# Side-chain swaps in a minibinder against a Bacillota cytoplasmic protein

Target, a cytoplasmic protein from Bacillota: MKIRDLLPIGSIVRLKDGEKRLMINGIMQSDASGDGKEYNYLGILYPEGHIGDQFQYLFNHEDIKEIVFRGYEDIERTEFLDKLTKLYEQ

Starting binder: RRRIITVTKRENGIEVQVIVIEDDDDGLILVRVRIIRDGKVKANIWVFADKPGEFTFTIPVRNVIVTINVKVFFDDGELKVNVRVKVTPRRRRR

Predicted starting complex, target first:
Amino acid sequence: MKIRDLLPIGSIVRLKDGEKRLMINGIMQSDASGDGKEYNYLGILYPEGHIGDQFQYLFNHEDIKEIVFRGYEDIERTEFLDKLTKLYEQ
Amino acid sequence: RRRIITVTKRENGIEVQVIVIEDDDDGLILVRVRIIRDGKVKANIWVFADKPGEFTFTIPVRNVIVTINVKVFFDDGELKVNVRVKVTPRRRRR
């Protein structure tokens, strides 16, 4: 998965194994387990939002079956992703 | 090429993980800071810089304030990172 191809934060999706909608509120995130696995996305329940740390979901782009709404994009986001691309994709 | 330094500090049940990535060609620096308490990630912080420097983060985590100082510098051409963590009680108003 190329960093520039990540969905913007604020995107609303459904995963292949569920009906509940999630809002993406983080990218390139890992859990605290210490195994170091990094996921493309961190999501929270839609429409509830942040209702506790136990209701945060790590997943990858291939886990998404439907993009319900694509979040906000602008030049600031593009520049942010360009910097990450430079540092992570060599 | 790029340089990567990871530093982990533990203080009063708080774990702070700092990752510093530097791009050797143009000097782009990323500082990522994670704060973990009770096996849960409480904060994820991203800061970009175009030169070495000192970064301070002050983050409330439940009943404490976590102050994190990250110093990024070159010593004899080698990238170095010094991390200090201070955990203090949150003030209560009377």

All structures and binding outcomes here were predicted by modelling, and none was measured.

## Isoleucine 36 to phenylalanine, valine 41 to proline

Computed binding went up, and this variant became the reference for subsequent comparisons. On the binder's third strand, Phe36 reached target Asp31 as well as Ala32, while fourth-strand Pro41 gave up valine's contact with Ala32. Binder Gly39 gained a backbone hydrogen bond to Ala32, although two hydrogen bonds disappeared elsewhere. Neither swap could be credited alone.

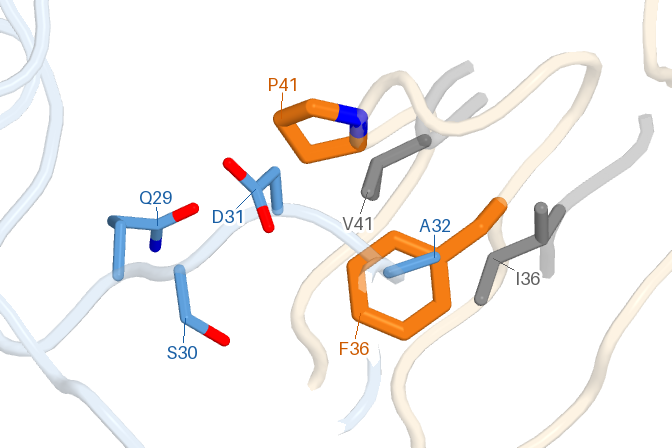
Valine 41 to proline and isoleucine 36 to phenylalanine, with old side chains gray, new ones orange and target Gln29 through Ala32 blue. Here and below, any dashes link polar atoms that lie close in one sampled model; some don't hold up in repeat predictions, and the text doesn't count them.

## Arginine 32 to lysine, tryptophan 46 to phenylalanine

Predicted binding was reduced, so the pair was dropped. Third-strand Lys32 kept arginine's salt bridge to target Glu38 and hydrogen bond to Tyr88, but missed the Met28 backbone. Fourth-strand Phe46 touched the same hydrophobic residues as tryptophan, which hinted that the cost lay with lysine.

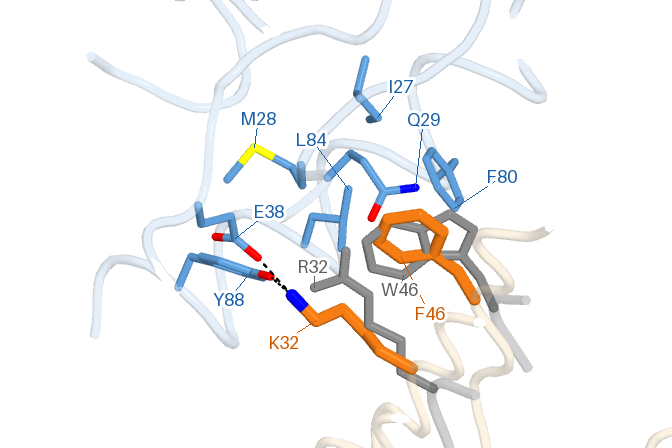
Tryptophan 46 to phenylalanine and arginine 32 to lysine, near target Met28, Glu38, Phe80 and Tyr88.

## Arginine 2 to histidine, arginine 32 to lysine, phenylalanine 36 to methionine

Together these swaps were predicted to be very damaging. First-strand His2 left target Leu87 and hydrogen-bonded to the Gln90 backbone, while Met36 lost the ring's contact with target Asp31. Lys32 retained all three of arginine's interactions here, so the contacts only partly explained the loss.

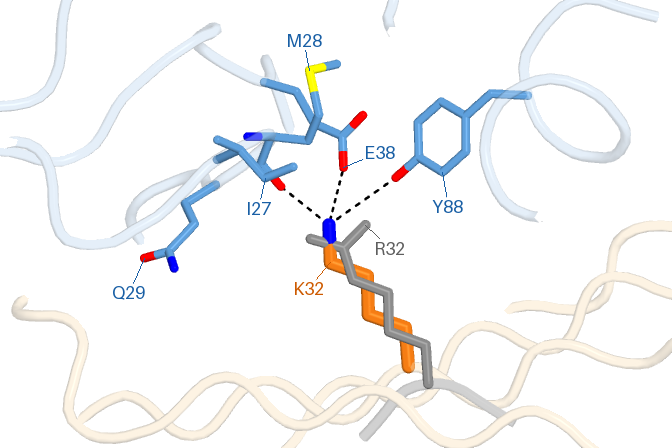
Arginine 32 to lysine, beside target Met28, Glu38 and Tyr88.

## Tryptophan 46 to glutamate

Computed binding went down sharply. Tryptophan had covered target Met28, Phe80 and Leu84, whereas glutamate reached only Phe80. The swap probably uncovered part of this hydrophobic patch while placing an unpaired charge against it.

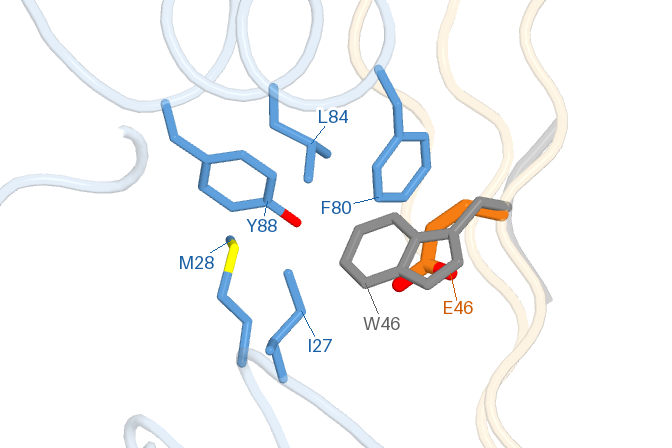
Tryptophan 46 to glutamate, facing target Met28, Phe80 and Leu84.

## Arginine 32 to asparagine

This swap reduced predicted binding. Asn32 still hydrogen-bonded to target Tyr88, but the links to Glu38 and the Met28 backbone were gone. A short, neutral amide apparently could not replace arginine's reach and charge.

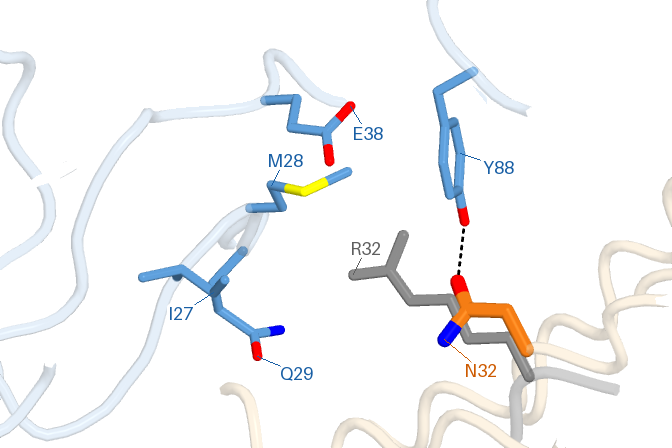
Arginine 32 to asparagine, with target Met28, Glu38 and Tyr88.

## Aspartate 26 to glutamate, glycine 27 to serine, arginine 34 to histidine

Predicted binding improved, and all three swaps entered the reference. On the third strand, Arg34 had hydrogen-bonded to target Ser30; histidine instead lay against Gln29 and Ser30 and bonded to Gln29 and Glu38. Binder Gln17 also gained hydrogen bonds to that target loop. Glu26, in a binder loop, touched target Lys86 without aspartate's salt bridge, and Ser27 made no lasting contact. His34 seemed the likeliest contributor, though it was not isolated.

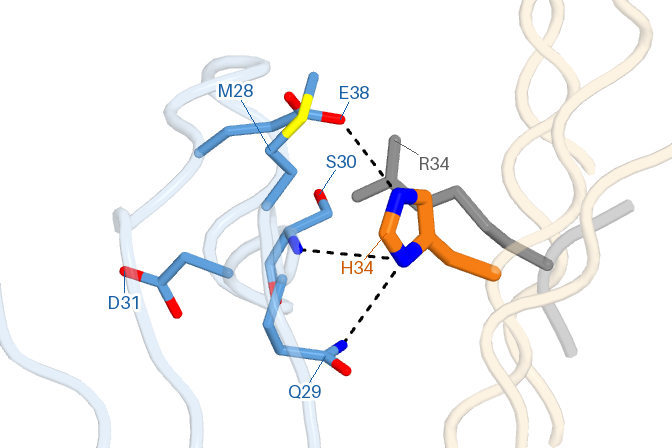
Arginine 34 to histidine, beside target Gln29, Ser30 and Glu38.

## Isoleucine 21 to methionine

The swap was predicted to be tolerated, and the reference stood. Both side chains rested on target Leu87 and Tyr88 from the second strand, suggesting that either hydrophobic shape sufficed. New salt bridges from binder Asp23 and Asp25 to target Lys86 brought no evident benefit.

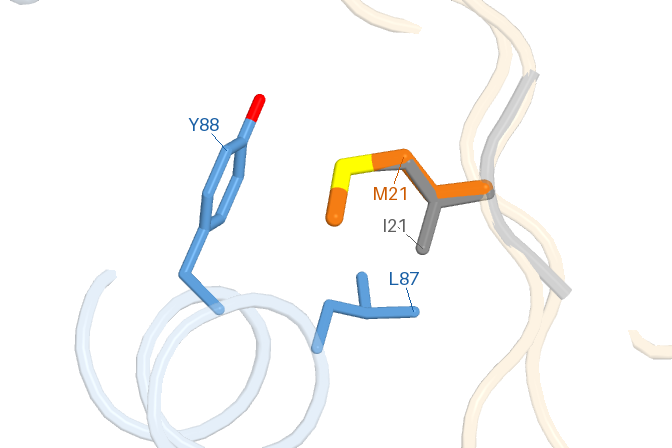
Isoleucine 21 to methionine, against target Leu87 and Tyr88.

## Phenylalanine 48 to threonine

Computed binding fell steeply. From the fourth strand, phenylalanine had spanned Phe80, Lys83, Leu84 and Leu87 on the target helix. Threonine reached only Lys83, and its hydrogen bond there apparently could not repay the lost nonpolar contact.

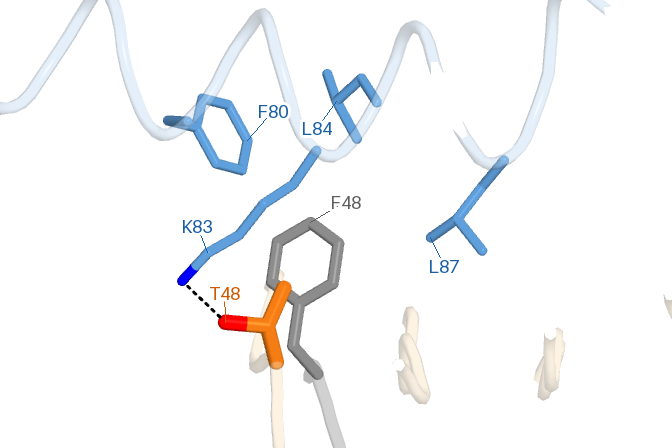
Phenylalanine 48 to threonine, near target Phe80, Lys83, Leu84 and Leu87.

## Glutamate 26 to aspartate

This reversion left predicted binding essentially unchanged, and Glu26 stayed. The shorter aspartate only grazed target Lys86, suggesting that glutamate's contact there mattered little.

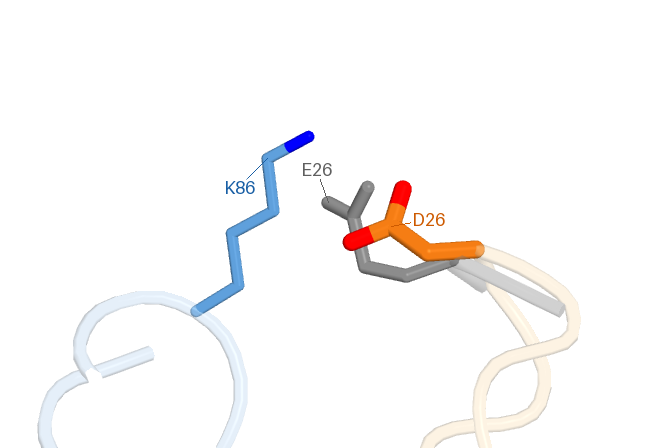
Glutamate 26 to aspartate, beside target Lys86.

## Glutamate 15 to glycine, lysine 42 to alanine

Computed binding held about level, and neither swap was kept. Second-strand Glu15 had only brushed the target, but fourth-strand Lys42 had formed a salt bridge with target Asp53. Neither replacement held a contact, so that charge pair appeared dispensable.

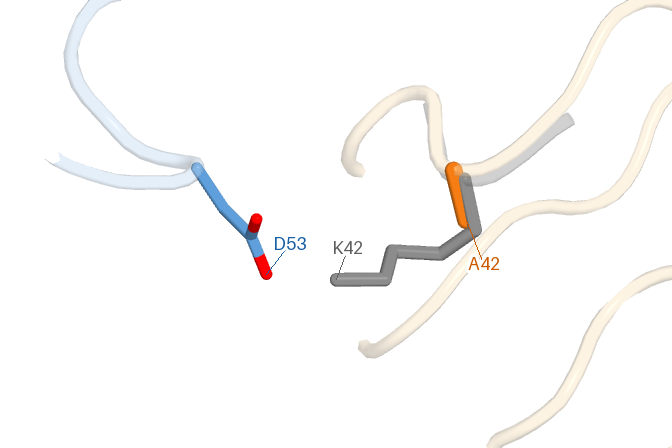
Lysine 42 to alanine, near target Asp53.

## Tryptophan 46 to phenylalanine

Made alone, this swap was predicted to be advantageous and joined the reference. Phe46 kept target Met28, Phe80 and Leu84 while losing Ile27. The smaller ring may have fitted more comfortably, though the contacts did not explain the gain. The result cast further suspicion on Lys32 in the earlier pairing, although the reference had since changed.

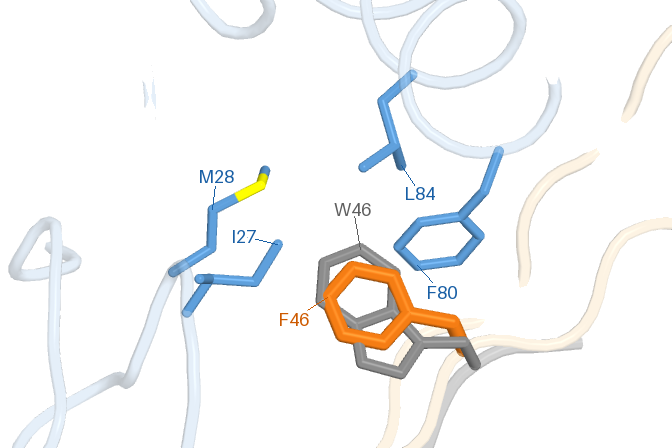
Tryptophan 46 to phenylalanine, among target Ile27, Met28, Phe80 and Leu84.

## Leucine 30 to arginine, lysine 40 to proline

Predicted binding was greatly reduced, and the variant could not be placed reliably on the target. Third-strand Leu30 had contacted target Leu87 and Tyr88, and fourth-strand Lys40 target Asp53 and Gln54. A buried charge or a proline-distorted strand could have been responsible.

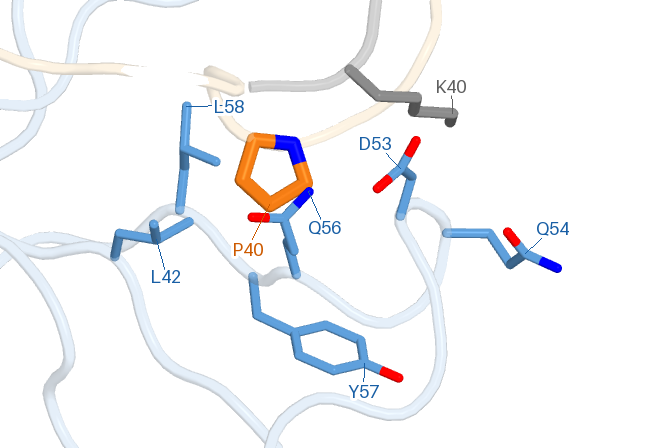
Lysine 40 to proline, overlaid on the reference pose near target Asp53, Gln54 and Gln56.

## Glutamate 15 to aspartate, isoleucine 21 to phenylalanine, phenylalanine 48 to glutamate

This combination was predicted to be severely damaging, and the binder shifted position. Asp15 lost target Ala32, and Phe21 exchanged target Tyr88 for Lys86. Glu48 formed a salt bridge with target Lys83 but abandoned Phe80, Leu84 and Leu87. That echoed the threonine variant, though the other swaps may have contributed.

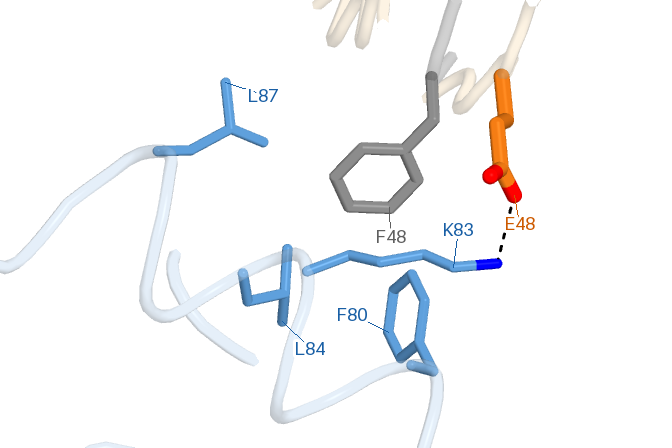
Phenylalanine 48 to glutamate, facing target Phe80, Lys83, Leu84 and Leu87.

## Glutamate 26 to arginine, phenylalanine 46 to aspartate

Computed binding went down. Arg26 lost contact with target Lys86, while Asp46 left target Met28 and Leu84 and scarcely reached Phe80. As with glutamate at position 46, an acid seemed ill suited to this nonpolar patch, although its share of the loss was uncertain.

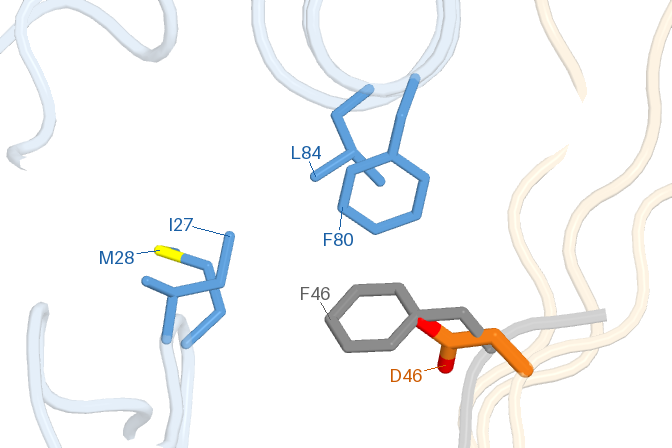
Phenylalanine 46 to aspartate, near target Met28, Phe80 and Leu84.

## Aspartate 23 to glycine

Predicted binding was about the same, so the reference kept aspartate. This second-strand residue had only skimmed target Lys86 and Leu87, and glycine still brushed Leu87, leaving little contact to lose.

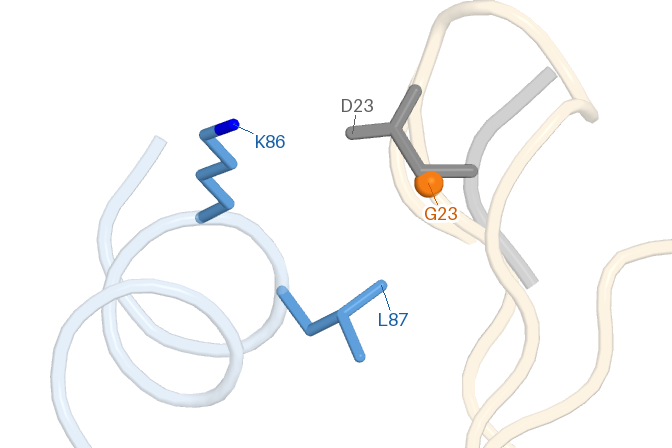
Aspartate 23 to glycine, beside target Lys86 and Leu87.

## Histidine 34 to tryptophan

The larger ring was predicted to be tolerated but was not adopted. Trp34 stayed against target Gln29 and Ser30, trading hydrogen bonds with Glu38 and the Ser30 backbone for one to the Met28 backbone. It also leaned on Glu38, and these changes plausibly balanced out.

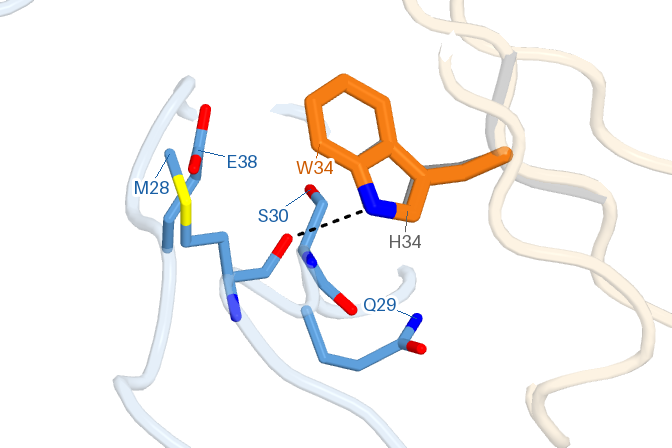
Histidine 34 to tryptophan, with target Met28, Gln29, Ser30 and Glu38.

## Proline 41 to alanine, phenylalanine 48 to tyrosine

Computed binding dropped far below the reference. Ala41 kept a backbone hydrogen bond to target Gln56 but lost proline's packing against Gln29 and Gln56. Tyr48 bonded to the target's Phe80 backbone and lost Leu84, perhaps because its hydroxyl displaced the ring. Either swap could have caused the decline.

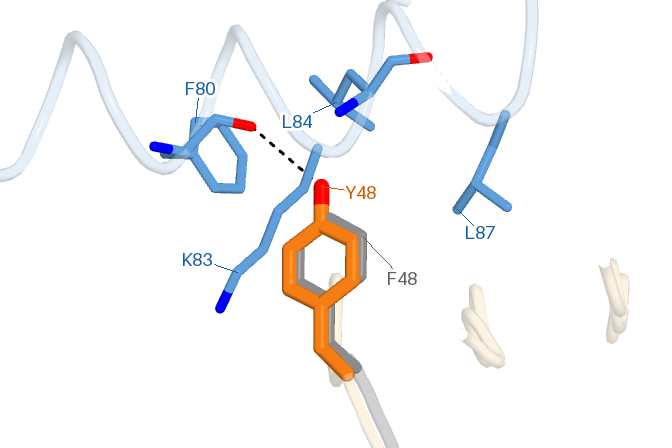
Phenylalanine 48 to tyrosine, against target Phe80, Lys83, Leu84 and Leu87.

## Arginine 32 to isoleucine, phenylalanine 36 to leucine

The pair strongly reduced predicted binding. Ile32 touched target Tyr88 but made none of arginine's polar links, and Leu36 kept target Asp31 and Ala32 while losing Ser30. The asparagine variant suggested that removing Arg32 explained at least part of this.

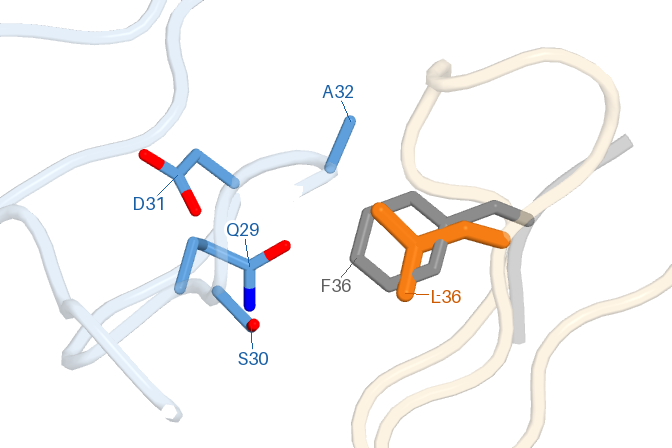
Phenylalanine 36 to leucine, beside target Ser30, Asp31 and Ala32.

## The final design and what the target favored

The best design was the reference established by tryptophan 46 to phenylalanine alone. It also carried Glu26, Ser27, His34, Phe36 and Pro41. Its interface was modelled confidently, and its predicted binding was greatly improved over the start.

Final binder: RRRIITVTKRENGIEVQVIVIEDDDESLILVRVHIFRDGKPKANIFVFADKPGEFTFTIPVRNVIVTINVKVFFDDGELKVNVRVKVTPRRRRR

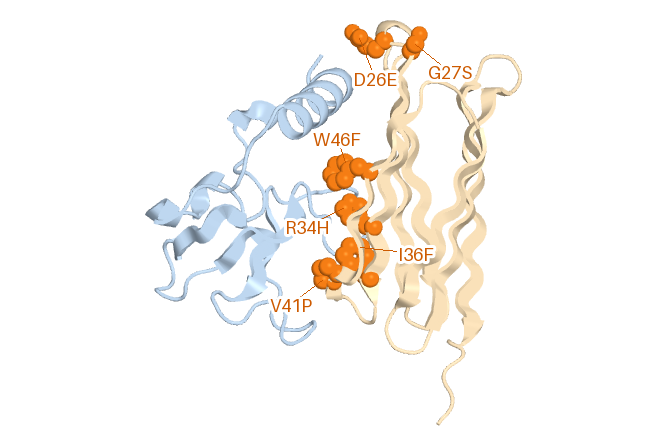
The final complex, with the target pale blue, the binder pale orange and side chains differing from the start as orange spheres.

The predictions favored a hydrophobic binder face against target Met28 and the helix bearing Phe80, Leu84, Leu87 and Tyr88. Phenylalanine did best at binder positions 46 and 48, supported by Leu28, Leu30 and either isoleucine or methionine at 21. Beside this face they favored Arg32, which linked target Glu38, Tyr88 and the Met28 backbone. The target's Gln29 to Ala32 loop suited histidine or tryptophan at binder position 34, along with Phe36 and Pro41, which were introduced together.

The predictions argued against acids at 46, small or charged residues at 48, and replacing Arg32. Tyr48, Arg30 and Pro40 were also suspect, though each was tried only in combination. Peripheral salt bridges to target Asp53 and Lys86 appeared to add little to predicted binding, and new polar bonds did not make up for uncovering the hydrophobic patch.